Mutating an antibody Fv against an archaeal response regulator

The target is a response regulator from a Nitrososphaerota archaeon, possibly one domain of it: MEENGSLKTMIVDDEEDNLSLYKDYLSSKGHQVTSSLTANNIMDEYENTHPDITIIDYKLPGKDGIDAAIELLTKYPSAPILFVTAYDNLNKEILRNHIFENKHIDILLKPVKLIKIETCMFNLVYKDKDSIIPHLRN

The starting antibody has these heavy and light variable domains: VH: QVQLVESGGGLIQPGGSLRLSCAVSGFTLSRYLMTWVRQAPGKGLEWVSVIPPGVDPSYADSVVGRFTISRDNSKNTLYLQMNSLRAEDTAVYYCASPDFLSPTRFPLDYWGQGTLVTVSS VL: DIQMTQSPSTLSASVGDRVTITCRASQSIDNDLAWYQQKPGKAPKLLIYDASTLQSGVPSRFSGSGSGTEFTLTISSLQPDDFATYYCQQYYRRERQTFGQGTKVDIK

Structure prediction before any mutation:
């Protein structure tokens, strides 16, 4: 199997079926995946695994995805974060919050193709922040 | 052990072409960012080109349109095709990569020993 | 592009001296900065990444500090092995990663 990039990937989603789907796909592409059903311990998990990219749903029990992202970006301003969510107003909330200005973030609205998740992971990790912000406004 | 070995340097006339190779062992090069850095005799380090996984390569303004970075994953080898060479391209060319075990993906921990390209009439 | 300016360009020092090298970025680069050591005829060696994190195997006499636009590499007690040229590099712009011009540390 041709391996074309490998990222340490942390995934947070409260639905086990989503975690299994993402983990199976991304692992088949050579990515190293850790997963969690909640964001409640996000900082400890981030610091223990040092992921290249964090994929997170907005609607989570307890600490939601925006609060988790704010926590990560406060200490790690360069951390790449990809939201994969069914919540269609998230782009407006992100564009209004100054903590997300000039950060490596993007949003994908469910349902989303798995190949698009992987493409966005590479863009968030390797491309300049300015290339990402215009995408969000669409 | 990680090892990067450059080859393909030599003496060439202005306007000529060379292809540099960087043979990689100890990790799968397609999984990580790969970089060419050059150093003219007696001068400092100059970034030349980068090819990250899954995105298009980037080039320094001084080489864009003349140089092409690429890789052959089946041979675990990075290339730099250099066309329309000029005297100012004279340098030792290094390939370099980040440490695949590092928490960050950009600082260049592994370097080859370099290959000399001399562009002279 | 982000300009990286090192100072001094050259310094002379004796074994045991404390040596300080400064790197200034033309705009904020947060802490996305690495320091490299290069000896004549050799490839560069990574010393420090993320401004202050020591690379594995690098002696503890090396330290880095700073964030934003101003960064410092310090050698607390210069050893004979430390006479070399030192470069900073920013990777805040991941698609255009630039080096400083270098600082040569010579024996006094």
């Amino acid at each position: 199997m041709e391996e074309n990039g490998s990222l340490k990937t942390m995934i947070v989603d409260d639905e086990e079926d989503n975690l299994s789907l993402y983990k199976d796909y991304l692992s088949s592409k050579g990515h190293q995946v850790t997963s969690s059903l909640t964001a409640n311990n996000i900082m400890d998990e981030y610091e223990n695994t040092h992921p290249d990219i964090t994929i997170i749903d907005y609607k989570l029990p307890g600490k939601d995805g925006i609060d988790a992202a704010i926590e990560l970006l406060t200490k790690y301003p360069s951390a790449p974060i990809l939201f994969v969510t069914a919540y269609d107003n998230l782009n407006k909330e992100i564009l209004r919050n100054h903590i997300f200005e000039n950060k490596h973030i993007d949003i994908l609205l469910k349902p989303v193709k798995l190949i698009k998740i992987e493409t966005c992971m590479f863009n968030l990790v390797y491309k300049d922040k300015d290339s990402i912000i215009p995408h969000l406004r669409n | 052990q990680v090892q990067l070995v450059e080859s393909g340097g030599g003496l060439i006339q202005p306007g000529g072409s060379l292809r540099l190779s960087c043979a990689v062992s100890g990790f799968t090069l397609s999984r990580y960012l790969m970089t060419w850095v050059r150093q003219a005799p007696g001068k400092g380090l100059e970034w030349v080109s980068v090819i990250p996984p899954g995105v298009d390569p980037s080039y320094a303004d001084s080489v864009v349109g003349r140089f092409t970075i690429s890789r052959d994953n089946s041979k675990n080898t990075l290339y730099l095709q250099m066309n329309s060479l000029r005297a100012e391209d004279t340098a030792v060319y290094y390939c370099a990569s980040p440490d695949f075990l590092s928490p960050t993906r950009f600082p260049l921990d592994y370097w080859g020993q370099g290959t000399l390209v001399t562009v002279s009439s | 592009d982000i300009q990286m300016t090192q100072s001094p360009s050259t310094l002379s020092a004796s074994v045991g001296d404390r040596v300080t090298i400064t790197c200034r970025a033309s705009q904020s680069i947060d802490n996305d900065l690495a320091w490299y050591q290069q000896k004549p005829g050799k490839a560069p060696k990574l010393l420090i990444y993320d401004a202050s994190t020591l690379q594995s195997g690098v002696p503890s006499r090396f330290s880095g500090s700073g964030s934003g636009t101003e960064f410092t590499l310090t050698i607390s007690s210069l050893q004979p092995d430390d006479f070399a040229t030192y470069y900073c590099q920013q990777y805040y712009r991941r698609e255009r990663q630039t080096f400083g011009q270098g600082t040569k540390v010579d024996i006094k």

Numbering is sequential along each chain. Antibody residues are marked heavy or light, and all others belong to the target. Every structure and binding effect here is computed, not measured.

The site includes a helix bearing F122 and Y126, the charged loop K127, D128 and K129, the N-terminal stretch around G5 and S6, and loop residues such as D52, S78 and N102. At the start, the heavy chain surrounds Y126, while the light chain makes mostly polar contacts.

The first round pairs heavy P52I and V55T in CDR-H2, and predicted binding is far weaker. Originally both residues touch Y126, and the valine also meets F122 and K127. The variant cannot be placed reliably on the target. A bulkier isoleucine or a hydroxyl among aromatic rings could be responsible, but the two are not separated.

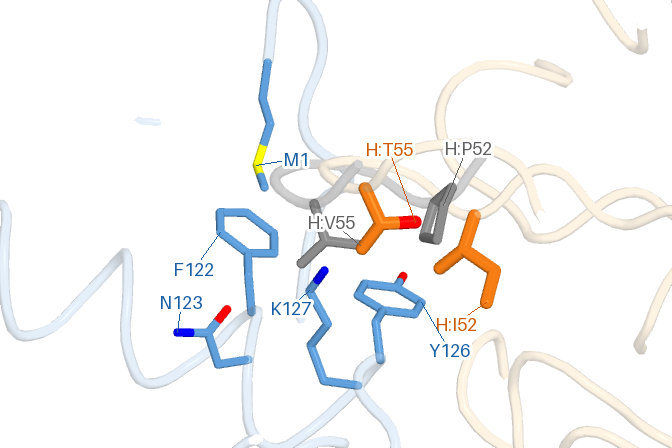
Heavy V55T and P52I near target F122, Y126 and K127, with old side chains gray, new ones orange and target residues blue. Dashes in these pictures mark polar contacts in a single prediction; a bond that most other predictions lack is treated as absent in the text.

Heavy P53L in CDR-H2 with light D32Y in CDR-L1 ranks far worse than the starting design. The proline lay against G5, F122 and Y126, and the aspartate hydrogen-bonded to S78. No dependable model of the complex emerges, so whether either larger side chain crowds the site stays open.

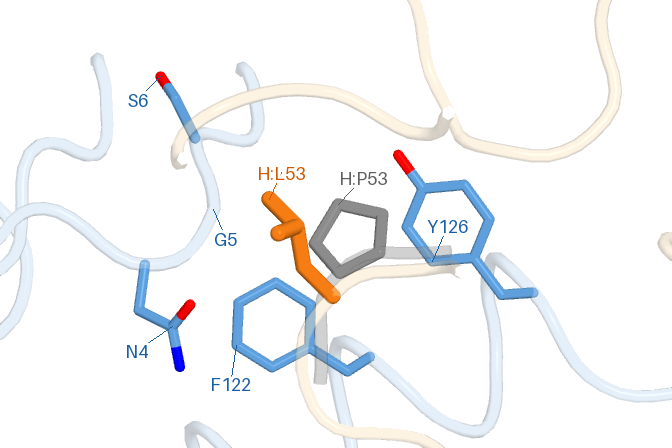
Heavy P53L, overlaid on the earlier pose, near target G5, F122 and Y126.

With heavy S102V and R105F in CDR-H3, predicted affinity is essentially unchanged. The serine only grazed K8, and the valine has no lasting contact. Phenylalanine gives up the arginine's salt bridge to D52 and hydrogen bond to the S6 backbone but rests against D52 and Y126, perhaps in compensation. Heavy P53 loses touch with F122.

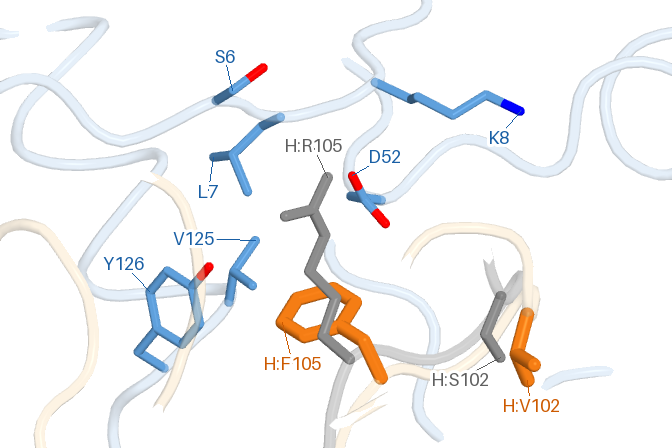
Heavy R105F and S102V near target S6, K8, D52 and Y126.

Heavy L33I, in CDR-H1, scores level with the starting design. Both isomers lie against Y126, which appears to accept either branching pattern.

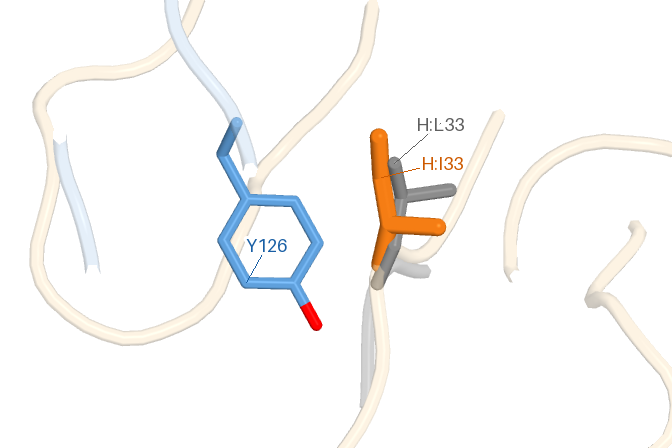
Heavy L33I beside target Y126.

Combining heavy S30D in CDR-H1 with heavy F106K in CDR-H3 gives a poorer predicted binder. Serine and aspartate alike only brush E3, N4 and G5. Lysine, however, drops the phenylalanine's contact with Y126, and neighboring heavy R105 loses its bonds to S6 and D52. Replacing a ring with a flexible charge may unsettle the loop.

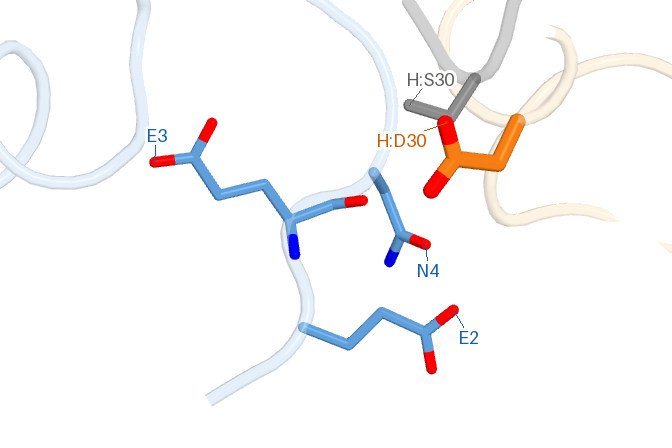
Heavy S30D near target E2, E3 and N4.

Heavy P103L in CDR-H3 and light R94Q in CDR-L3 together score far below the starting design. The proline touched H50, while the arginine lay along H104 and Y126 and hydrogen-bonded to the V125 backbone and D128. The variant's position is uncertain. Glutamine lacks arginine's reach and charge, and leucine lacks proline's rigidity, so either could matter.

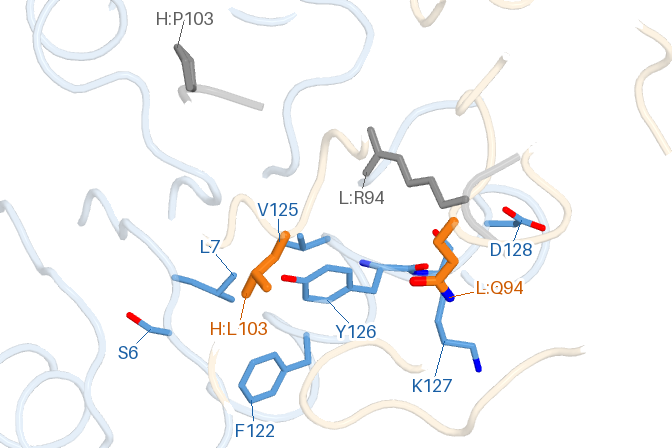
Light R94Q and heavy P103L, overlaid on the earlier pose, near target V125, Y126 and D128.

For heavy P52E with heavy F106L, predicted affinity is much lower. Both original residues border Y126, and the variant has no trustworthy binding geometry. Placing a charge beside that ring while removing an aromatic partner is plausibly costly, though neither mutation is tested alone.

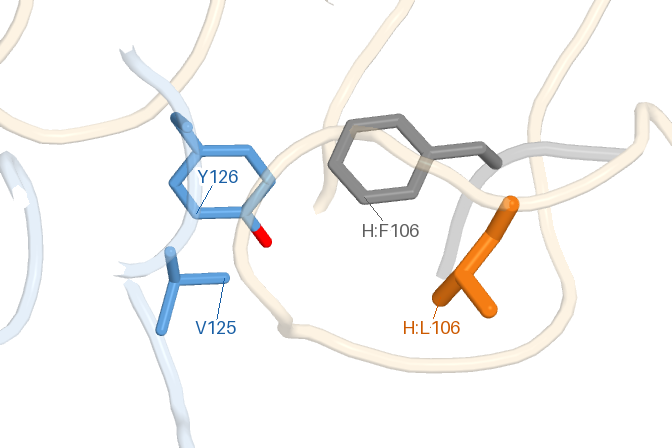
Heavy F106L, overlaid on the earlier pose, near target V125 and Y126.

Heavy S30R with heavy P52A leaves predicted binding about where it was. Arginine reaches E3 and hydrogen-bonds to its backbone, alanine keeps the proline's contact with Y126, and light D30 gains contact with P77. Set beside the isoleucine and glutamate variants, this suggests that heavy position 52 needs a small side chain more than proline itself.

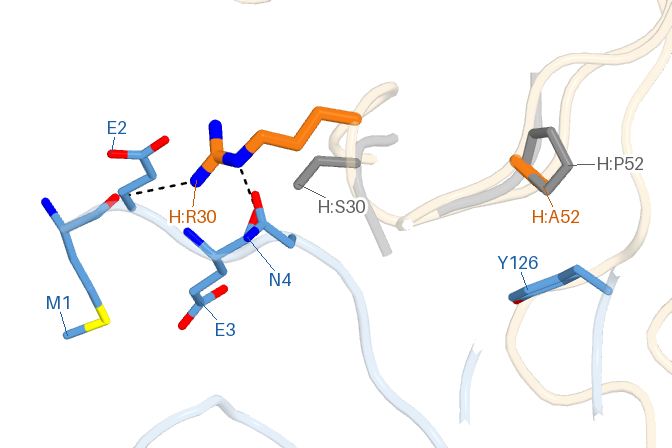
Heavy S30R and P52A near target E3 and Y126.

The pair heavy R31N, in CDR-H1, and light E95N, in CDR-L3, ranks about the same as the starting design. The heavy asparagine keeps G5 but lets go of S6. The light one loses the glutamate's contact with K127 and hydrogen bonds to D128, but also removes a negative charge next to that aspartate, which may offset the loss.

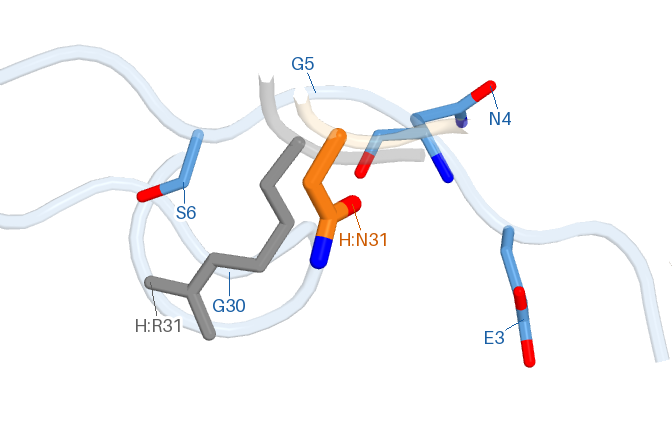
Heavy R31N near target G5 and S6.

Heavy G54L in CDR-H2 makes no real difference to predicted affinity. Glycine scarcely reached F122, whereas leucine lies against both F122 and N4. Added contact does not always bring a gain.

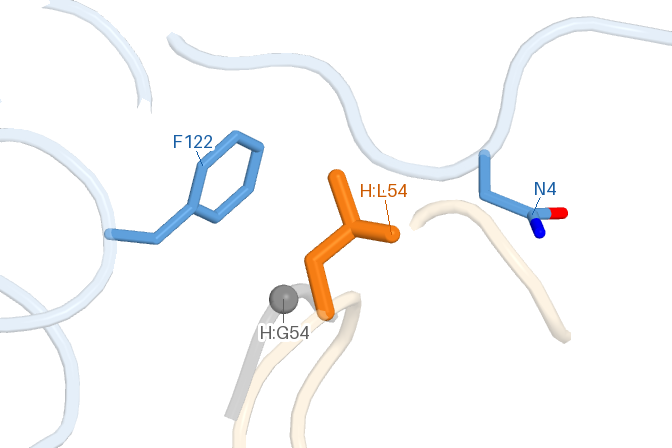
Heavy G54L near target N4 and F122.

Light D32E alone is a better predicted binder and becomes the best design so far. Both acids hydrogen-bond to S78, and light E95 loses a hydrogen bond to the D128 backbone, so the contacts do not explain the gain. The extra methylene may let the carboxylate meet S78 with less strain.

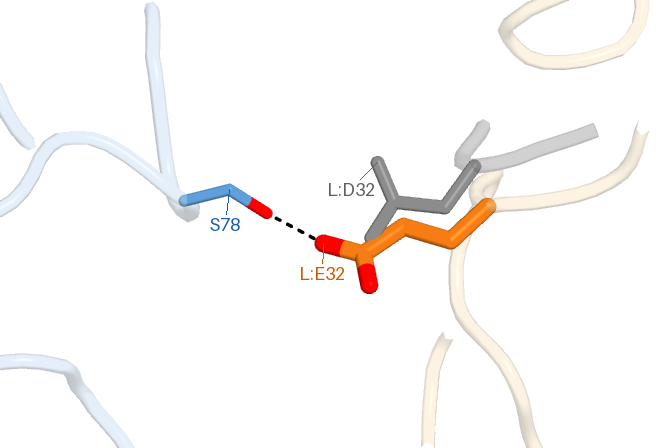
Light D32E beside target S78.

On this background, heavy R31F scores much like the best design so far. The arginine here forms a salt bridge with E3. Phenylalanine forfeits it but still covers G5 and S6, so the charge seems dispensable.

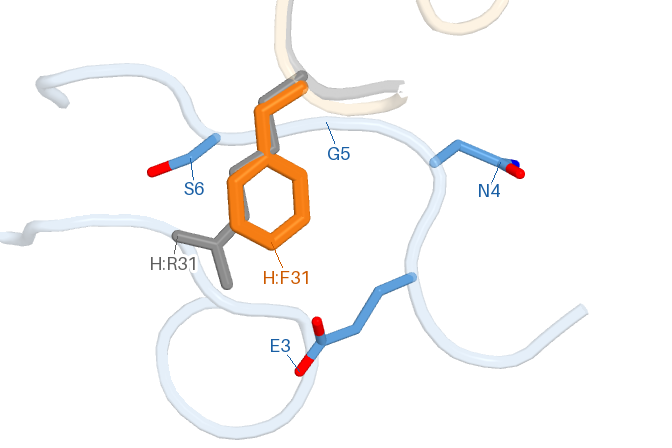
Heavy R31F near target E3, G5 and S6.

Predicted binding holds steady with heavy S30D and Y32F in CDR-H1. The aspartate brings a like charge near E3, where serine had little contact, and neither aromatic ring consistently touches the target. Since heavy S30D is tolerated here, heavy F106K is the likelier cause of the earlier drop.

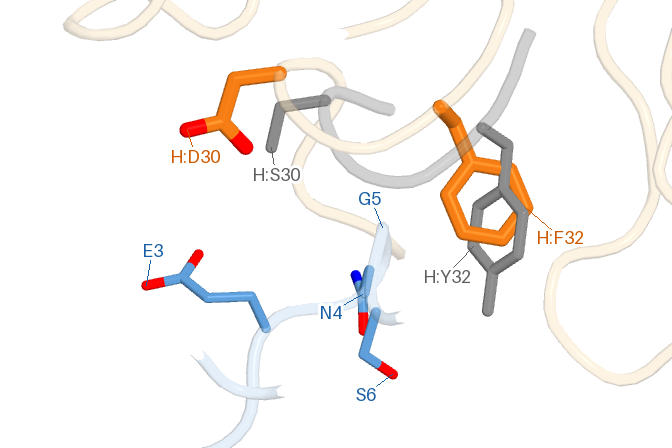
Heavy S30D and Y32F near target E3, N4 and G5.

Next come heavy P53E in CDR-H2 and heavy P107V in CDR-H3, and predicted binding is stronger. Glutamate keeps the proline's contact with F122 and trades G5 and Y126 for a hydrogen bond to S6, which the earlier leucine side chain could not supply. Heavy position 107 stays off the target, yet its loop engages further: heavy F100 meets G5, the heavy S102 backbone bonds to K8, and heavy P103 touches H50. Removing that proline may let the loop settle differently. Credit cannot be divided, and both mutations are carried forward.

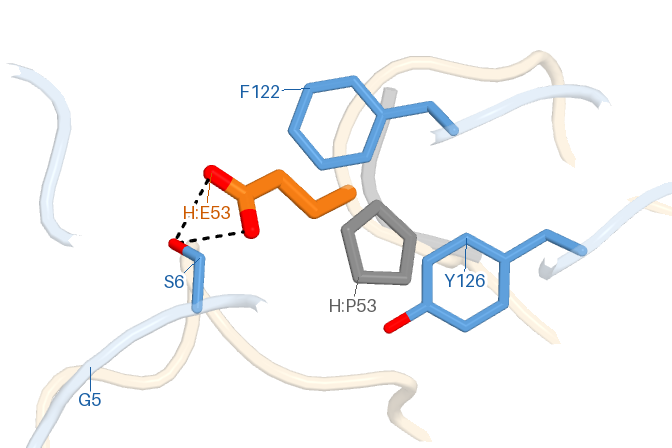
Heavy P53E near target G5, S6, F122 and Y126.

Heavy T28V in CDR-H1 with light Y92L in CDR-L3 ranks worse than the best design so far. Valine merely skims N4, where threonine had no stable contact. The tyrosine hydrogen-bonded to N102 and K129, while leucine, lacking a hydroxyl, only grazes S78, D128 and K129. Those lost bonds are the more probable cause.

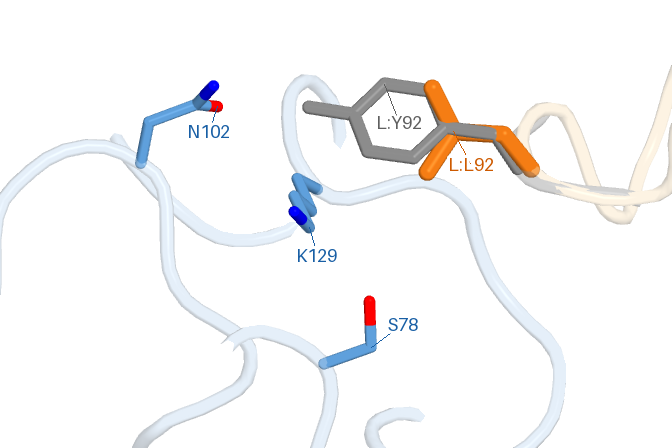
Light Y92L near target S78, N102 and K129.

With heavy Y32N and L33I, predicted affinity is higher, and both are kept. The tyrosine, by now hydrogen-bonded to N4, gives way to an asparagine with no persistent contact, while isoleucine stays against Y126. Light D30 regains a salt bridge with K129, and heavy R105 loses its contact with L7 and a hydrogen bond to Y126. Heavy L33I was neutral on the starting design, which points to heavy Y32N or the combination, though the contacts offer no clear reason.

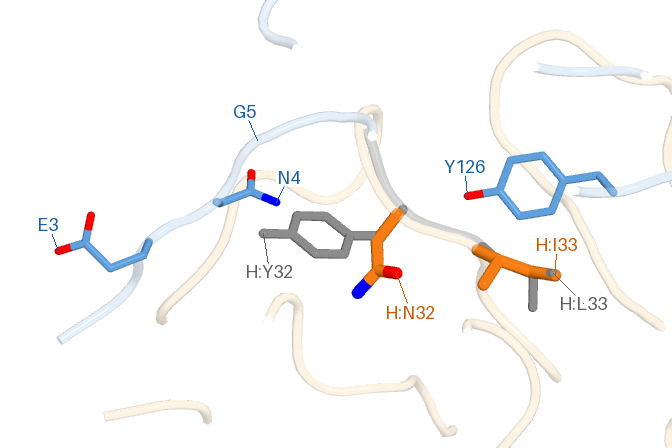
Heavy Y32N and L33I near target N4, G5 and Y126.

The best design overall carries heavy Y32N, L33I, P53E and P107V with light D32E. Its interface is confidently modelled, and it is a far better predicted binder than the start: VH: QVQLVESGGGLIQPGGSLRLSCAVSGFTLSRNIMTWVRQAPGKGLEWVSVIPEGVDPSYADSVVGRFTISRDNSKNTLYLQMNSLRAEDTAVYYCASPDFLSPTRFVLDYWGQGTLVTVSS VL: DIQMTQSPSTLSASVGDRVTITCRASQSIDNELAWYQQKPGKAPKLLIYDASTLQSGVPSRFSGSGSGTEFTLTISSLQPDDFATYYCQQYYRRERQTFGQGTKVDIK

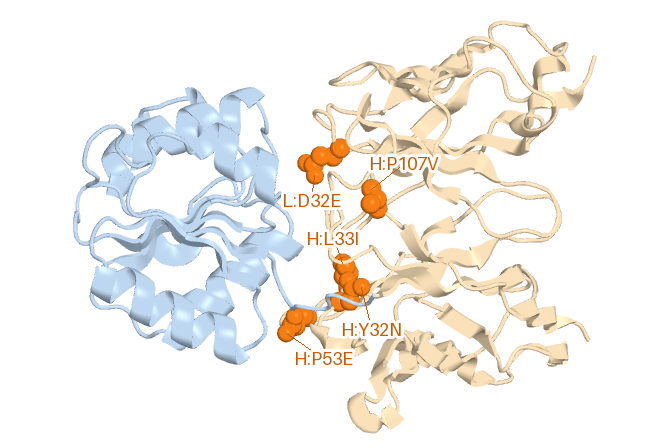
The final complex, with the target pale blue, the binder pale orange and the mutated side chains as orange spheres.

For this target, the predictions favor a nonpolar surround for Y126: leucine or isoleucine at heavy 33, a small residue at heavy 52, valine at heavy 55 and phenylalanine at heavy 106. Around it they favor polar partners: glutamate at light 32 for S78, tyrosine at light 92 for N102 and K129, and arginine at light 94 for H104 and the backbone near V125. Glutamate at heavy 53, reaching S6, is favored together with valine at heavy 107, as is asparagine at heavy 32 with isoleucine beside it. Heavy 30, 31 and 54 tolerate change without predicted gain. The changes to avoid, all inferred from paired mutations, are bulk or charge at heavy 52 and loss of heavy F106, light Y92 or light R94.